The surface this antibody Fv covers on large ribosomal subunit protein uL23, from Alphaproteobacteria, is made of two helical stretches and the strands and loops beside them. It mixes hydrophobic side chains with charged ones and exposed backbone.

The target sequence is: MKKLSAYDVIVSPVITEKATLVSEANQIIFNVAPRATKTEIKAAVEQLFKVKVTAVNTLVRKGKLKTFRGRRALQSDTKKAIVTLAEGQHIDISTGL

The starting antibody is: VH: EVQLVQSGAEVKKPGASVKVSCKASGYSFTKGPFHWVRQAPGQGLEWIGGILVQFGYTFYRRKFQGRVTMTADTSTSTVYMELSSLRSEDTAVYYCAREGYETPAAFQYWGQGTLVTVSS VL: DVQVTQSPSSLSASVGDRVTITCRSSQSIDPNFPGNSLSWYLHKPGKAPQLLIYEISNRASGVPDRFSGSGSGTDFTLTISSLQPEDFATYYCQQSYGKSVTFGQGTKVEIK

Co-folded model of the target and the binder:
Amino acid sequence: MKKLSAYDVIVSPVITEKATLVSEANQIIFNVAPRATKTEIKAAVEQLFKVKVTAVNTLVRKGKLKTFRGRRALQSDTKKAIVTLAEGQHIDISTGL
Amino acid sequence: EVQLVQSGAEVKKPGASVKVSCKASGYSFTKGPFHWVRQAPGQGLEWIGGILVQFGYTFYRRKFQGRVTMTADTSTSTVYMELSSLRSEDTAVYYCAREGYETPAAFQYWGQGTLVTVSS
Amino acid sequence: DVQVTQSPSSLSASVGDRVTITCRSSQSIDPNFPGNSLSWYLHKPGKAPQLLIYEISNRASGVPDRFSGSGSGTDFTLTISSLQPEDFATYYCQQSYGKSVTFGQGTKVEIK
Repeated sequence: MKKLSAYDVIVSPVITEKATLVSEANQIIFNVAPRATKTEIKAAVEQLFKVKVTAVNTLVRKGKLKTFRGRRALQSDTKKAIVTLAEGQHIDISTGL
Repeated sequence: EVQLVQSGAEVKKPGASVKVSCKASGYSFTKGPFHWVRQAPGQGLEWIGGILVQFGYTFYRRKFQGRVTMTADTSTSTVYMELSSLRSEDTAVYYCAREGYETPAAFQYWGQGTLVTVSS
Repeated sequence: DVQVTQSPSSLSASVGDRVTITCRSSQSIDPNFPGNSLSWYLHKPGKAPQLLIYEISNRASGVPDRFSGSGSGTDFTLTISSLQPEDFATYYCQQSYGKSVTFGQGTKVEIK
């Protein structure tokens, strides 16, 4: 299995009404690779956005095994990271891409 | 194989704007930042700024802040650099460049360059 | 902004010579912060720049063994162990630090 690059660790920003409230606490939320560790997420955000990260908290949503007509299909796990930036740091992400 | 193909040469008058394109192929368009670097006649390389397409995240050298805009079009795998309020000292060859997948912060791939001439 | 100064500005050399180019940065490379790095490029008129060395000492794909990079802190060196005819070019160091990228002013290597 190849080592995850920073570009694979951080998948997309989470843009929701709740994510907007978190940005007031100098935090930003990303969808991240399910296998990514907090250390990898910190390093990836610092590399990609050239900012200093002081904390990473993760949330994992386990994939469910679904059965259809006797065949199994496993849904993927999903992972979000709440990333706290150092004082005076910010990430301004466009949603228009 | 990674390729960056830029738009053709431009001649502009002072005060105008120029928009240079850079079409990418060879590895995922959204991964790895694109950068723009120029070289004026008889001068060295000068970094202008970059864009991380995946997140719409731009970062410009302070000297160009307010005059440069970098954008991307994922449907055509093309990045753009627009430089406004052109002056004669903006005459240069403009390169797009891309960080390598295994070489972050180093520009492994380069376009062929686009000559922009600013003259009255 | 980070300042990066190359030395010398130009040099004359013969095929087979050992060539050393230095690069000094106003900001130390922080190995604990991703994206802080120093790279070396070769540039010939009419061609795009070519990456030689990334992350101080790693040769880019296809770059001959005669090119090596070294250094730490604020002082960095590109060495060409035995100059070849195709090596006459202008060389640039490049430092990335935070959100900024800075090239040195360049070193022109000319045939003697």

All structures and effects described here come from computation, with nothing measured in an experiment. Numbering is sequential along each chain. Antibody residues are marked heavy or light, and any other residue is the target's.

At the start, the heavy chain reaches Tyr7 and Asp8 on one helix, Gln47 to Phe49 on the other, and the segment from Ile10 to Pro13. The light chain lies around Glu46 and Lys50. Each mutant is built on and compared with the current lead, initially this design.

What does heavy A105D do in CDR-H3?

It is favored by the calculation. The alanine has no lasting contact with the target, whereas the aspartate forms a salt bridge with Lys50. That charge pairing probably outweighs the contacts with Gln47 that heavy Pro104 and light Pro34 give up. This mutant becomes the current lead.

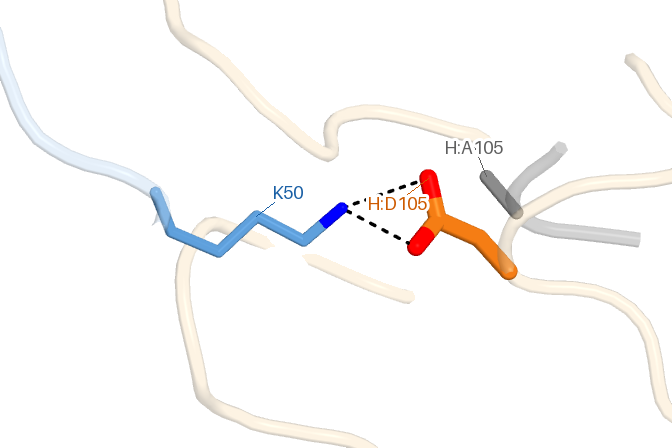
Heavy A105D is shown beside Lys50, with the old side chain in gray, the new one in orange and the target in blue. Here and below, any dashes link polar atoms that lie close in one sampled model; the text goes by what most predictions agree on, which may be fewer bonds.

How does heavy F55M + light P34D fare?

The pair is a large predicted loss. In CDR-H2, methionine keeps most of the phenylalanine's partners but loses Leu48. In CDR-L1, the proline rests against Glu46 and Lys50, while the aspartate meets Ala43 and brings its negative charge close to Glu46. Repulsion and poorer packing are both plausible causes, and this mutant cannot separate them.

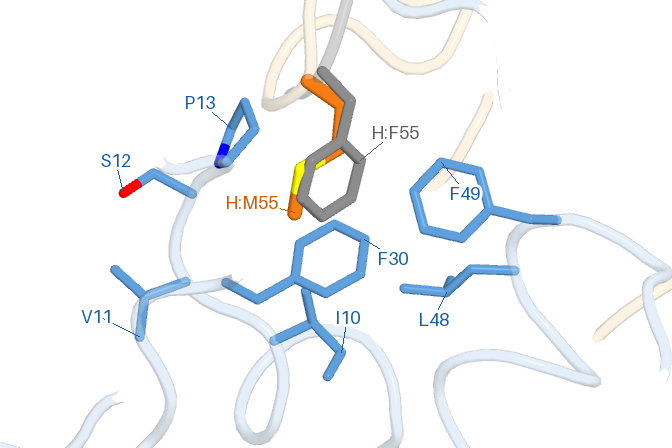
Heavy F55M is shown among target Ile10 to Pro13, Phe30, Leu48 and Phe49.

What comes of placing a ring in CDR-H2 with heavy L52F?

This mutation is computed to be unfavorable. Leucine sits against Leu48 and Phe49; phenylalanine keeps Leu48 but trades Phe49 for Tyr7. Heavy Glu99 gains a hydrogen bond to Tyr7, yet heavy Tyr57 leaves Ile91, suggesting that the bulkier ring disturbs the fit of its loop.

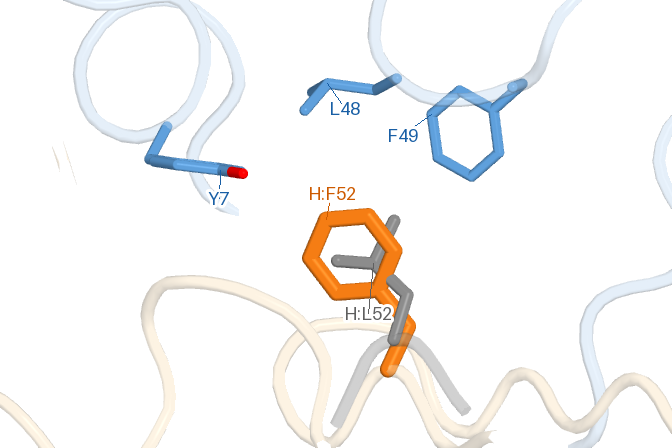
Heavy L52F appears with target Tyr7, Leu48 and Phe49.

What is the effect of heavy P104F in CDR-H3?

The calculation finds little difference, and the current lead stays. Proline only grazes Gln47, while phenylalanine lies against both Gln47 and Tyr7. The contacts do not explain why the added packing brings no advantage here.

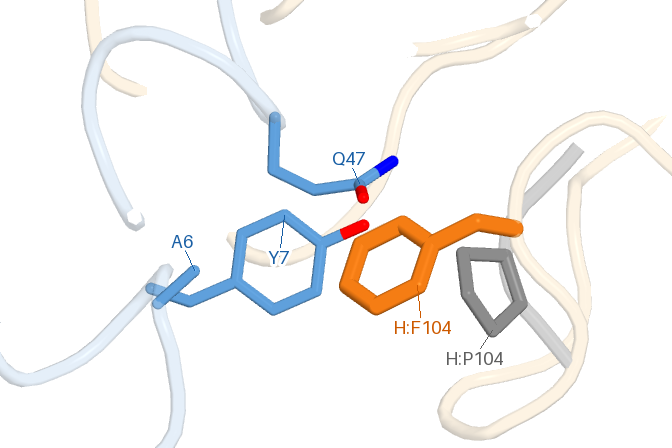
Heavy P104F is drawn with target Ala6, Tyr7 and Gln47.

And a polar side chain at the same position, heavy P104N?

It too is computed to be neutral. Asparagine skims Gln47 as proline does, and heavy Tyr101 drops a hydrogen bond to Ser5 at no evident cost. In this lead, the position appears to tolerate quite different side chains.

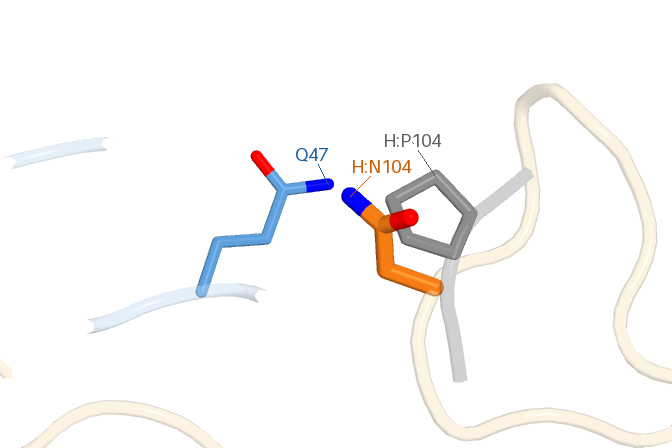
Heavy P104N is seen next to target Gln47.

What happens when heavy Q54I replaces an amide in CDR-H2?

The result is a predicted loss. Glutamine hydrogen-bonds to the backbone of Tyr7, Ile10 and Val11, which the hydrocarbon side chain of isoleucine cannot do. The isoleucine finds no stable partner, and neighboring heavy Phe55 comes away from Phe30 and Leu48, so the amide may also help seat that ring.

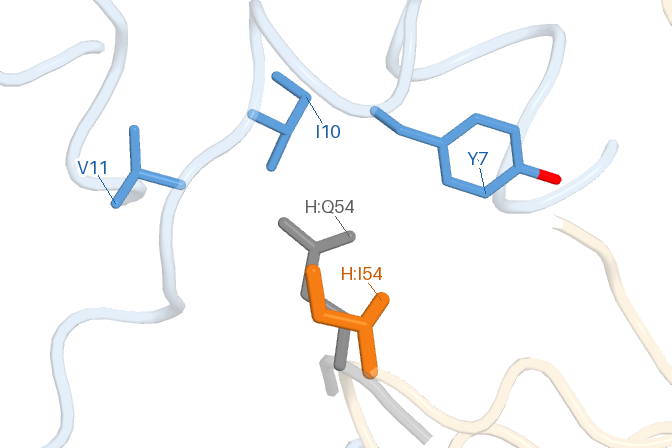
Heavy Q54I is shown with target Tyr7, Ile10 and Val11.

How does a hydroxyl do there, in heavy Q54S?

The calculation disfavors this as well. Serine only brushes Tyr7, the glutamine's backbone bonds are gone, and heavy Phe55 loses Ser12 and Phe30. New contacts with Tyr7 from heavy Gly32 and heavy Leu52 do not compensate. Together, the isoleucine and serine results suggest a need for both hydrogen bonding and reach.

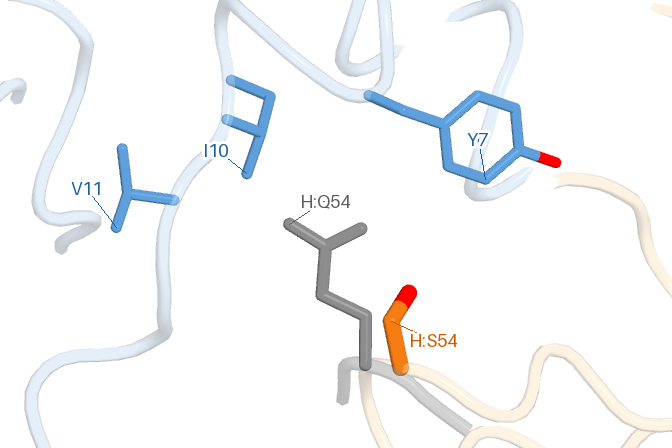
Heavy Q54S is pictured beside target Tyr7, Ile10 and Val11.

What does adding a side chain to CDR-H2 with heavy G56L do?

The prediction is essentially unchanged, and the mutation is not kept. Glycine has no settled contact, whereas leucine reaches Gly96, outside the main site. Heavy Tyr57 picks up Ile93 while heavy Phe55 loses Phe30, which may amount to an even trade.

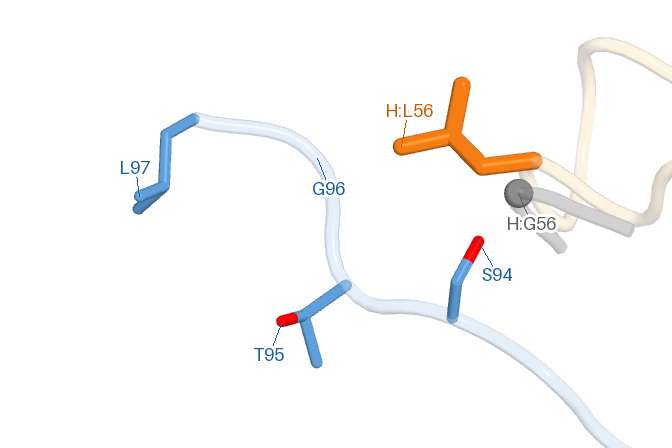
Heavy G56L appears alongside target Ser94, Thr95, Gly96 and Leu97.

Where does heavy F55V stand against the current lead?

It is disfavored by the calculation. The phenylalanine fills a largely hydrophobic patch formed by Ile10, Ser12, Pro13, Phe30, Leu48 and Phe49. Valine retains only Ser12, Pro13 and Phe49, and is probably too short to span the surface between strand and helix.

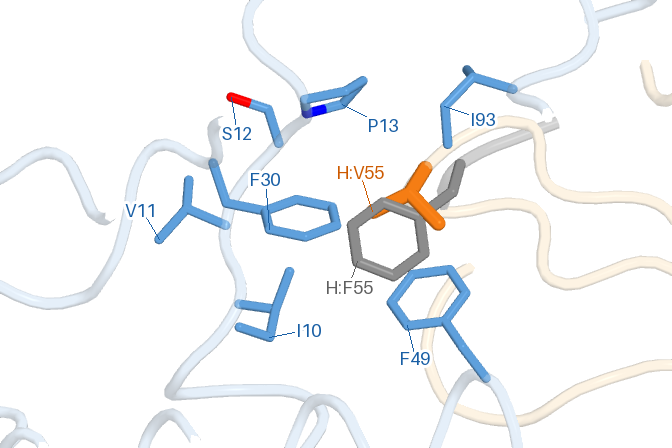
Heavy F55V is drawn among target Ile10 to Pro13, Phe30, Phe49 and Ile93.

What follows from removing a CDR-H3 charge with heavy E99M?

A predicted loss follows. Glutamate makes only glancing contact with Tyr7 and methionine makes none that persists, so the direct contacts explain little. The effect may be indirect, since heavy Tyr101 loses its bond to Ser5 and light Pro34 parts from Glu46.

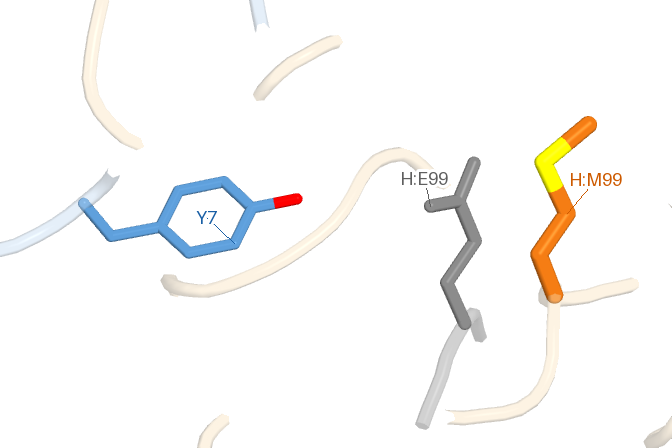
Heavy E99M is shown near target Tyr7.

How does heavy P104F + light G35S compare?

The combination is computed to be favorable, and both mutations enter the current lead. Where proline grazes Gln47, phenylalanine covers Ala6, Tyr7 and Gln47. In CDR-L1, glycine scarcely meets Lys50, whereas serine rests against it and hydrogen-bonds to the backbone of Glu46. CDR-H2 contacts shift too, with heavy Tyr57 gaining a bond to the Phe49 backbone and heavy Gln54 losing its bond to Val11. Since heavy P104F alone is neutral, the serine seems to contribute, either by itself or together with the ring.

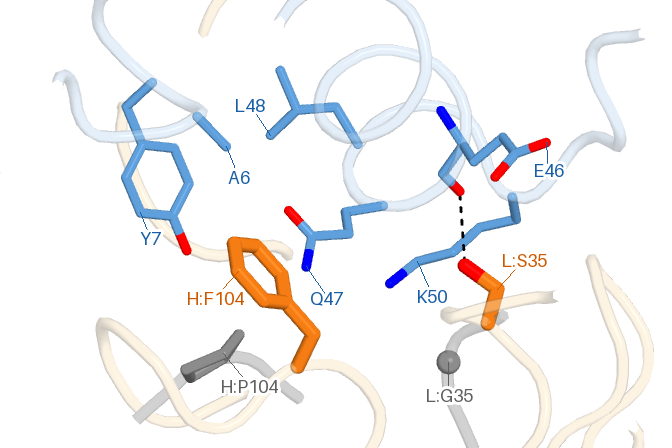
Heavy P104F + light G35S is shown with target Ala6, Tyr7, Glu46, Gln47, Leu48 and Lys50.

What about heavy K31F + heavy E99Q, in CDR-H1 and CDR-H3?

The calculation strongly disfavors this mutant. Phenylalanine preserves the lysine's contact with Tyr7 but not its salt bridge with Asp8. The glutamate, which pairs with Lys50 in the current lead, becomes a glutamine that merely brushes Tyr7. Losing these charge pairs is a likely cause, though each mutation's share is unknown.

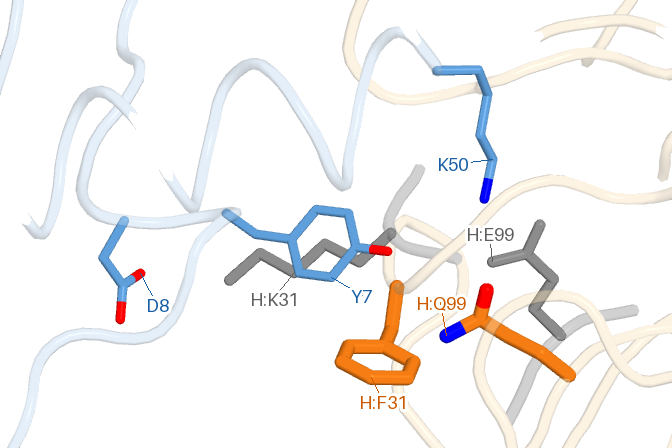
Heavy K31F + heavy E99Q appears with target Tyr7, Asp8 and Lys50.

What does light D30Y do in CDR-L1?

It is computed to be unfavorable. Aspartate forms a salt bridge with Lys52, while tyrosine holds no consistent contact. Heavy Glu99 and heavy Phe59 also disengage from Lys50, so the cost may reflect a wider rearrangement as well as the missing charge.

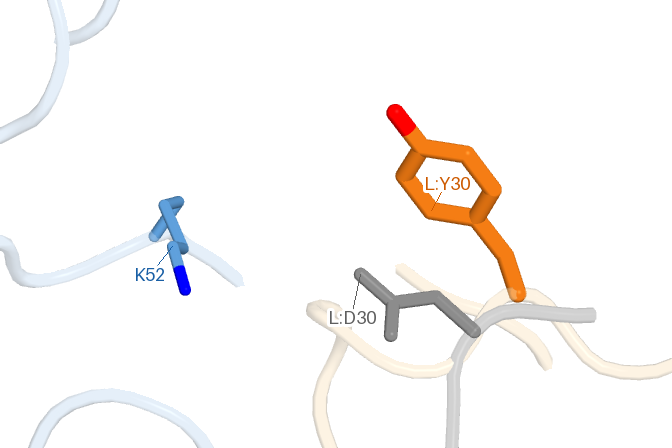
Light D30Y is pictured with target Lys52.

How does an aliphatic side chain serve in CDR-H3, with heavy F104L?

The predicted loss is large. Leucine hardly reaches Gln47 and gives up the ring's contacts with Ala6 and Tyr7. Elsewhere, heavy Phe59 loses Lys50, light Asp30 loses Lys52 and light Phe33 loses Glu46. Proline, asparagine and phenylalanine are about equal here in the earlier lead, so the ring's value may depend on light Ser35, or leucine may be a particularly poor fit.

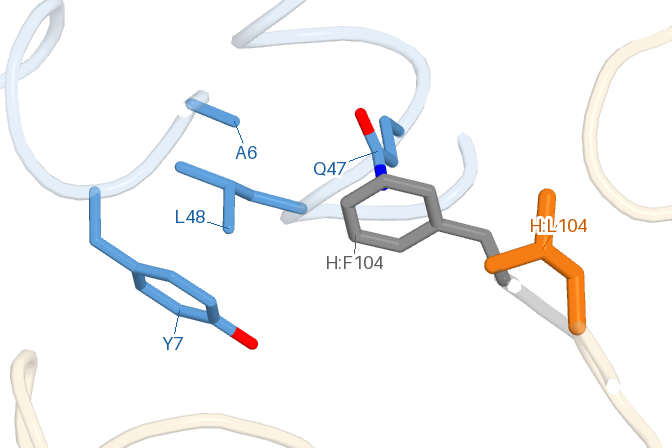
Heavy F104L is drawn with target Ala6, Tyr7, Gln47 and Leu48.

What does the calculation make of heavy K31R in CDR-H1?

It shows no real preference, and lysine stays. Arginine lies against Tyr7 and forms a salt bridge with Asp8 just as lysine does, which suggests that either long, positive side chain suits the spot.

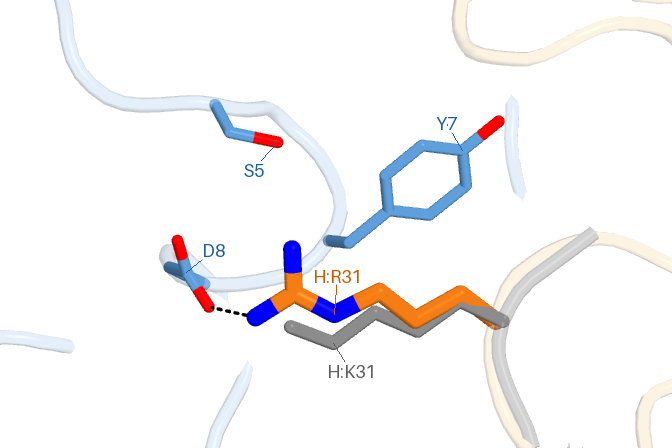
Heavy K31R is seen with target Ser5, Tyr7 and Asp8.

What results from putting a charge into CDR-H2 with heavy F59R?

Neither a gain nor a loss is predicted, so phenylalanine remains. Arginine keeps the contact with Lys50 but places like charges together, and heavy Glu99 loses its salt bridge to that lysine. Gains elsewhere, including a restored bond from heavy Gln54 to the Val11 backbone, may offset this.

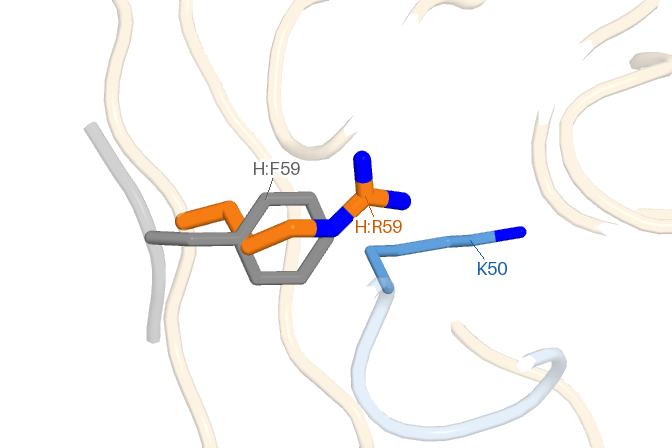
Heavy F59R is shown beside target Lys50.

How does heavy P33I in CDR-H1 turn out?

It brings a predicted gain and joins the current lead. Proline only skims Tyr7 and Lys50, whereas isoleucine settles against Tyr7 and Leu48, and heavy Leu52 adds contacts with Tyr7 and Phe49. Fuller hydrophobic packing across the helices apparently outweighs the loss of the salt bridge between light Asp30 and Lys52.

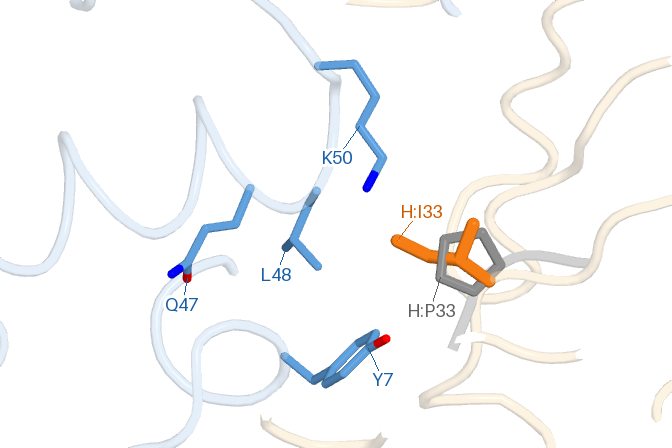
Heavy P33I appears among target Tyr7, Gln47, Leu48 and Lys50.

With that isoleucine nearby, what does heavy K31R do?

It is again computed to be neutral and is not carried forward. Arginine keeps the lysine's interactions with Tyr7 and Asp8 and adds a hydrogen bond to Ser5. Heavy Ile33 and heavy Leu52 lose touch with Tyr7, however, which may cancel any benefit.

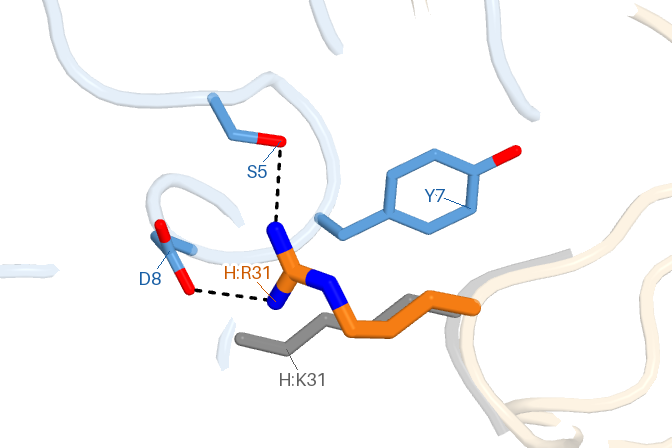
Heavy K31R is drawn beside target Ser5, Tyr7 and Asp8.

Which design ranks highest overall?

It is the one carrying heavy P33I + heavy P104F + heavy A105D + light G35S. The calculation favors it over the start by a wide margin, and its interface is predicted with confidence.

Its sequence is: VH: EVQLVQSGAEVKKPGASVKVSCKASGYSFTKGIFHWVRQAPGQGLEWIGGILVQFGYTFYRRKFQGRVTMTADTSTSTVYMELSSLRSEDTAVYYCAREGYETFDAFQYWGQGTLVTVSS VL: DVQVTQSPSSLSASVGDRVTITCRSSQSIDPNFPSNSLSWYLHKPGKAPQLLIYEISNRASGVPDRFSGSGSGTDFTLTISSLQPEDFATYYCQQSYGKSVTFGQGTKVEIK

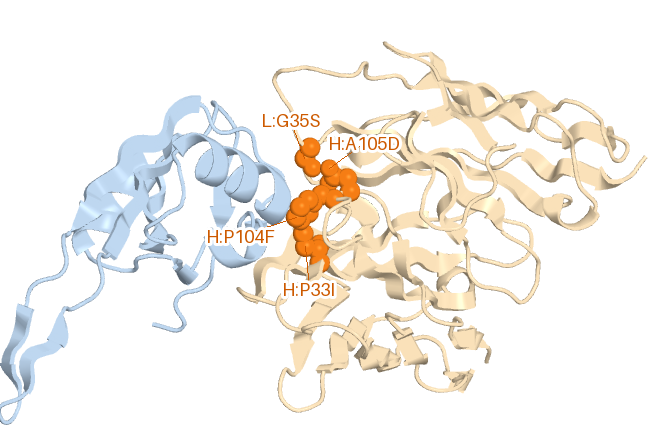
The whole final complex is shown with the target in pale blue, the antibody in pale orange and the side chains that differ from the start as orange spheres.

What, then, does this target want from a binder?

The predictions favor a closely fitted hydrophobic center. Isoleucine at heavy 33, leucine at heavy 52 and phenylalanine at heavy 104 gather around Tyr7 and Leu48, the last favored in company with serine at light 35, beside Lys50. An aromatic ring at heavy 55 spans the patch from Ile10 and Pro13 to Phe49. Heavy Tyr57 and heavy Tyr101 extend the covered surface, though no mutant tests them.

Around that center, they favor matched polar partners: a glutamine at heavy 54 that reaches the target backbone, lysine or arginine at heavy 31 for Asp8, and acidic side chains at heavy 99 and heavy 105 for Lys50. Aspartate is preferred to tyrosine at light 30, although its salt bridge is absent from the final model. Heavy 56 and heavy 59 each tolerate the substitution tried.

The predictions argue against shrinking heavy Phe55 to valine or heavy Phe104 to leucine, enlarging heavy Leu52 to a ring, making heavy Gln54 short or nonpolar, and replacing heavy Glu99 with a hydrophobic residue. Removing the charge at heavy 31 and placing an acid at light 34, near Glu46, also look unfavorable, though each is seen only alongside another mutation.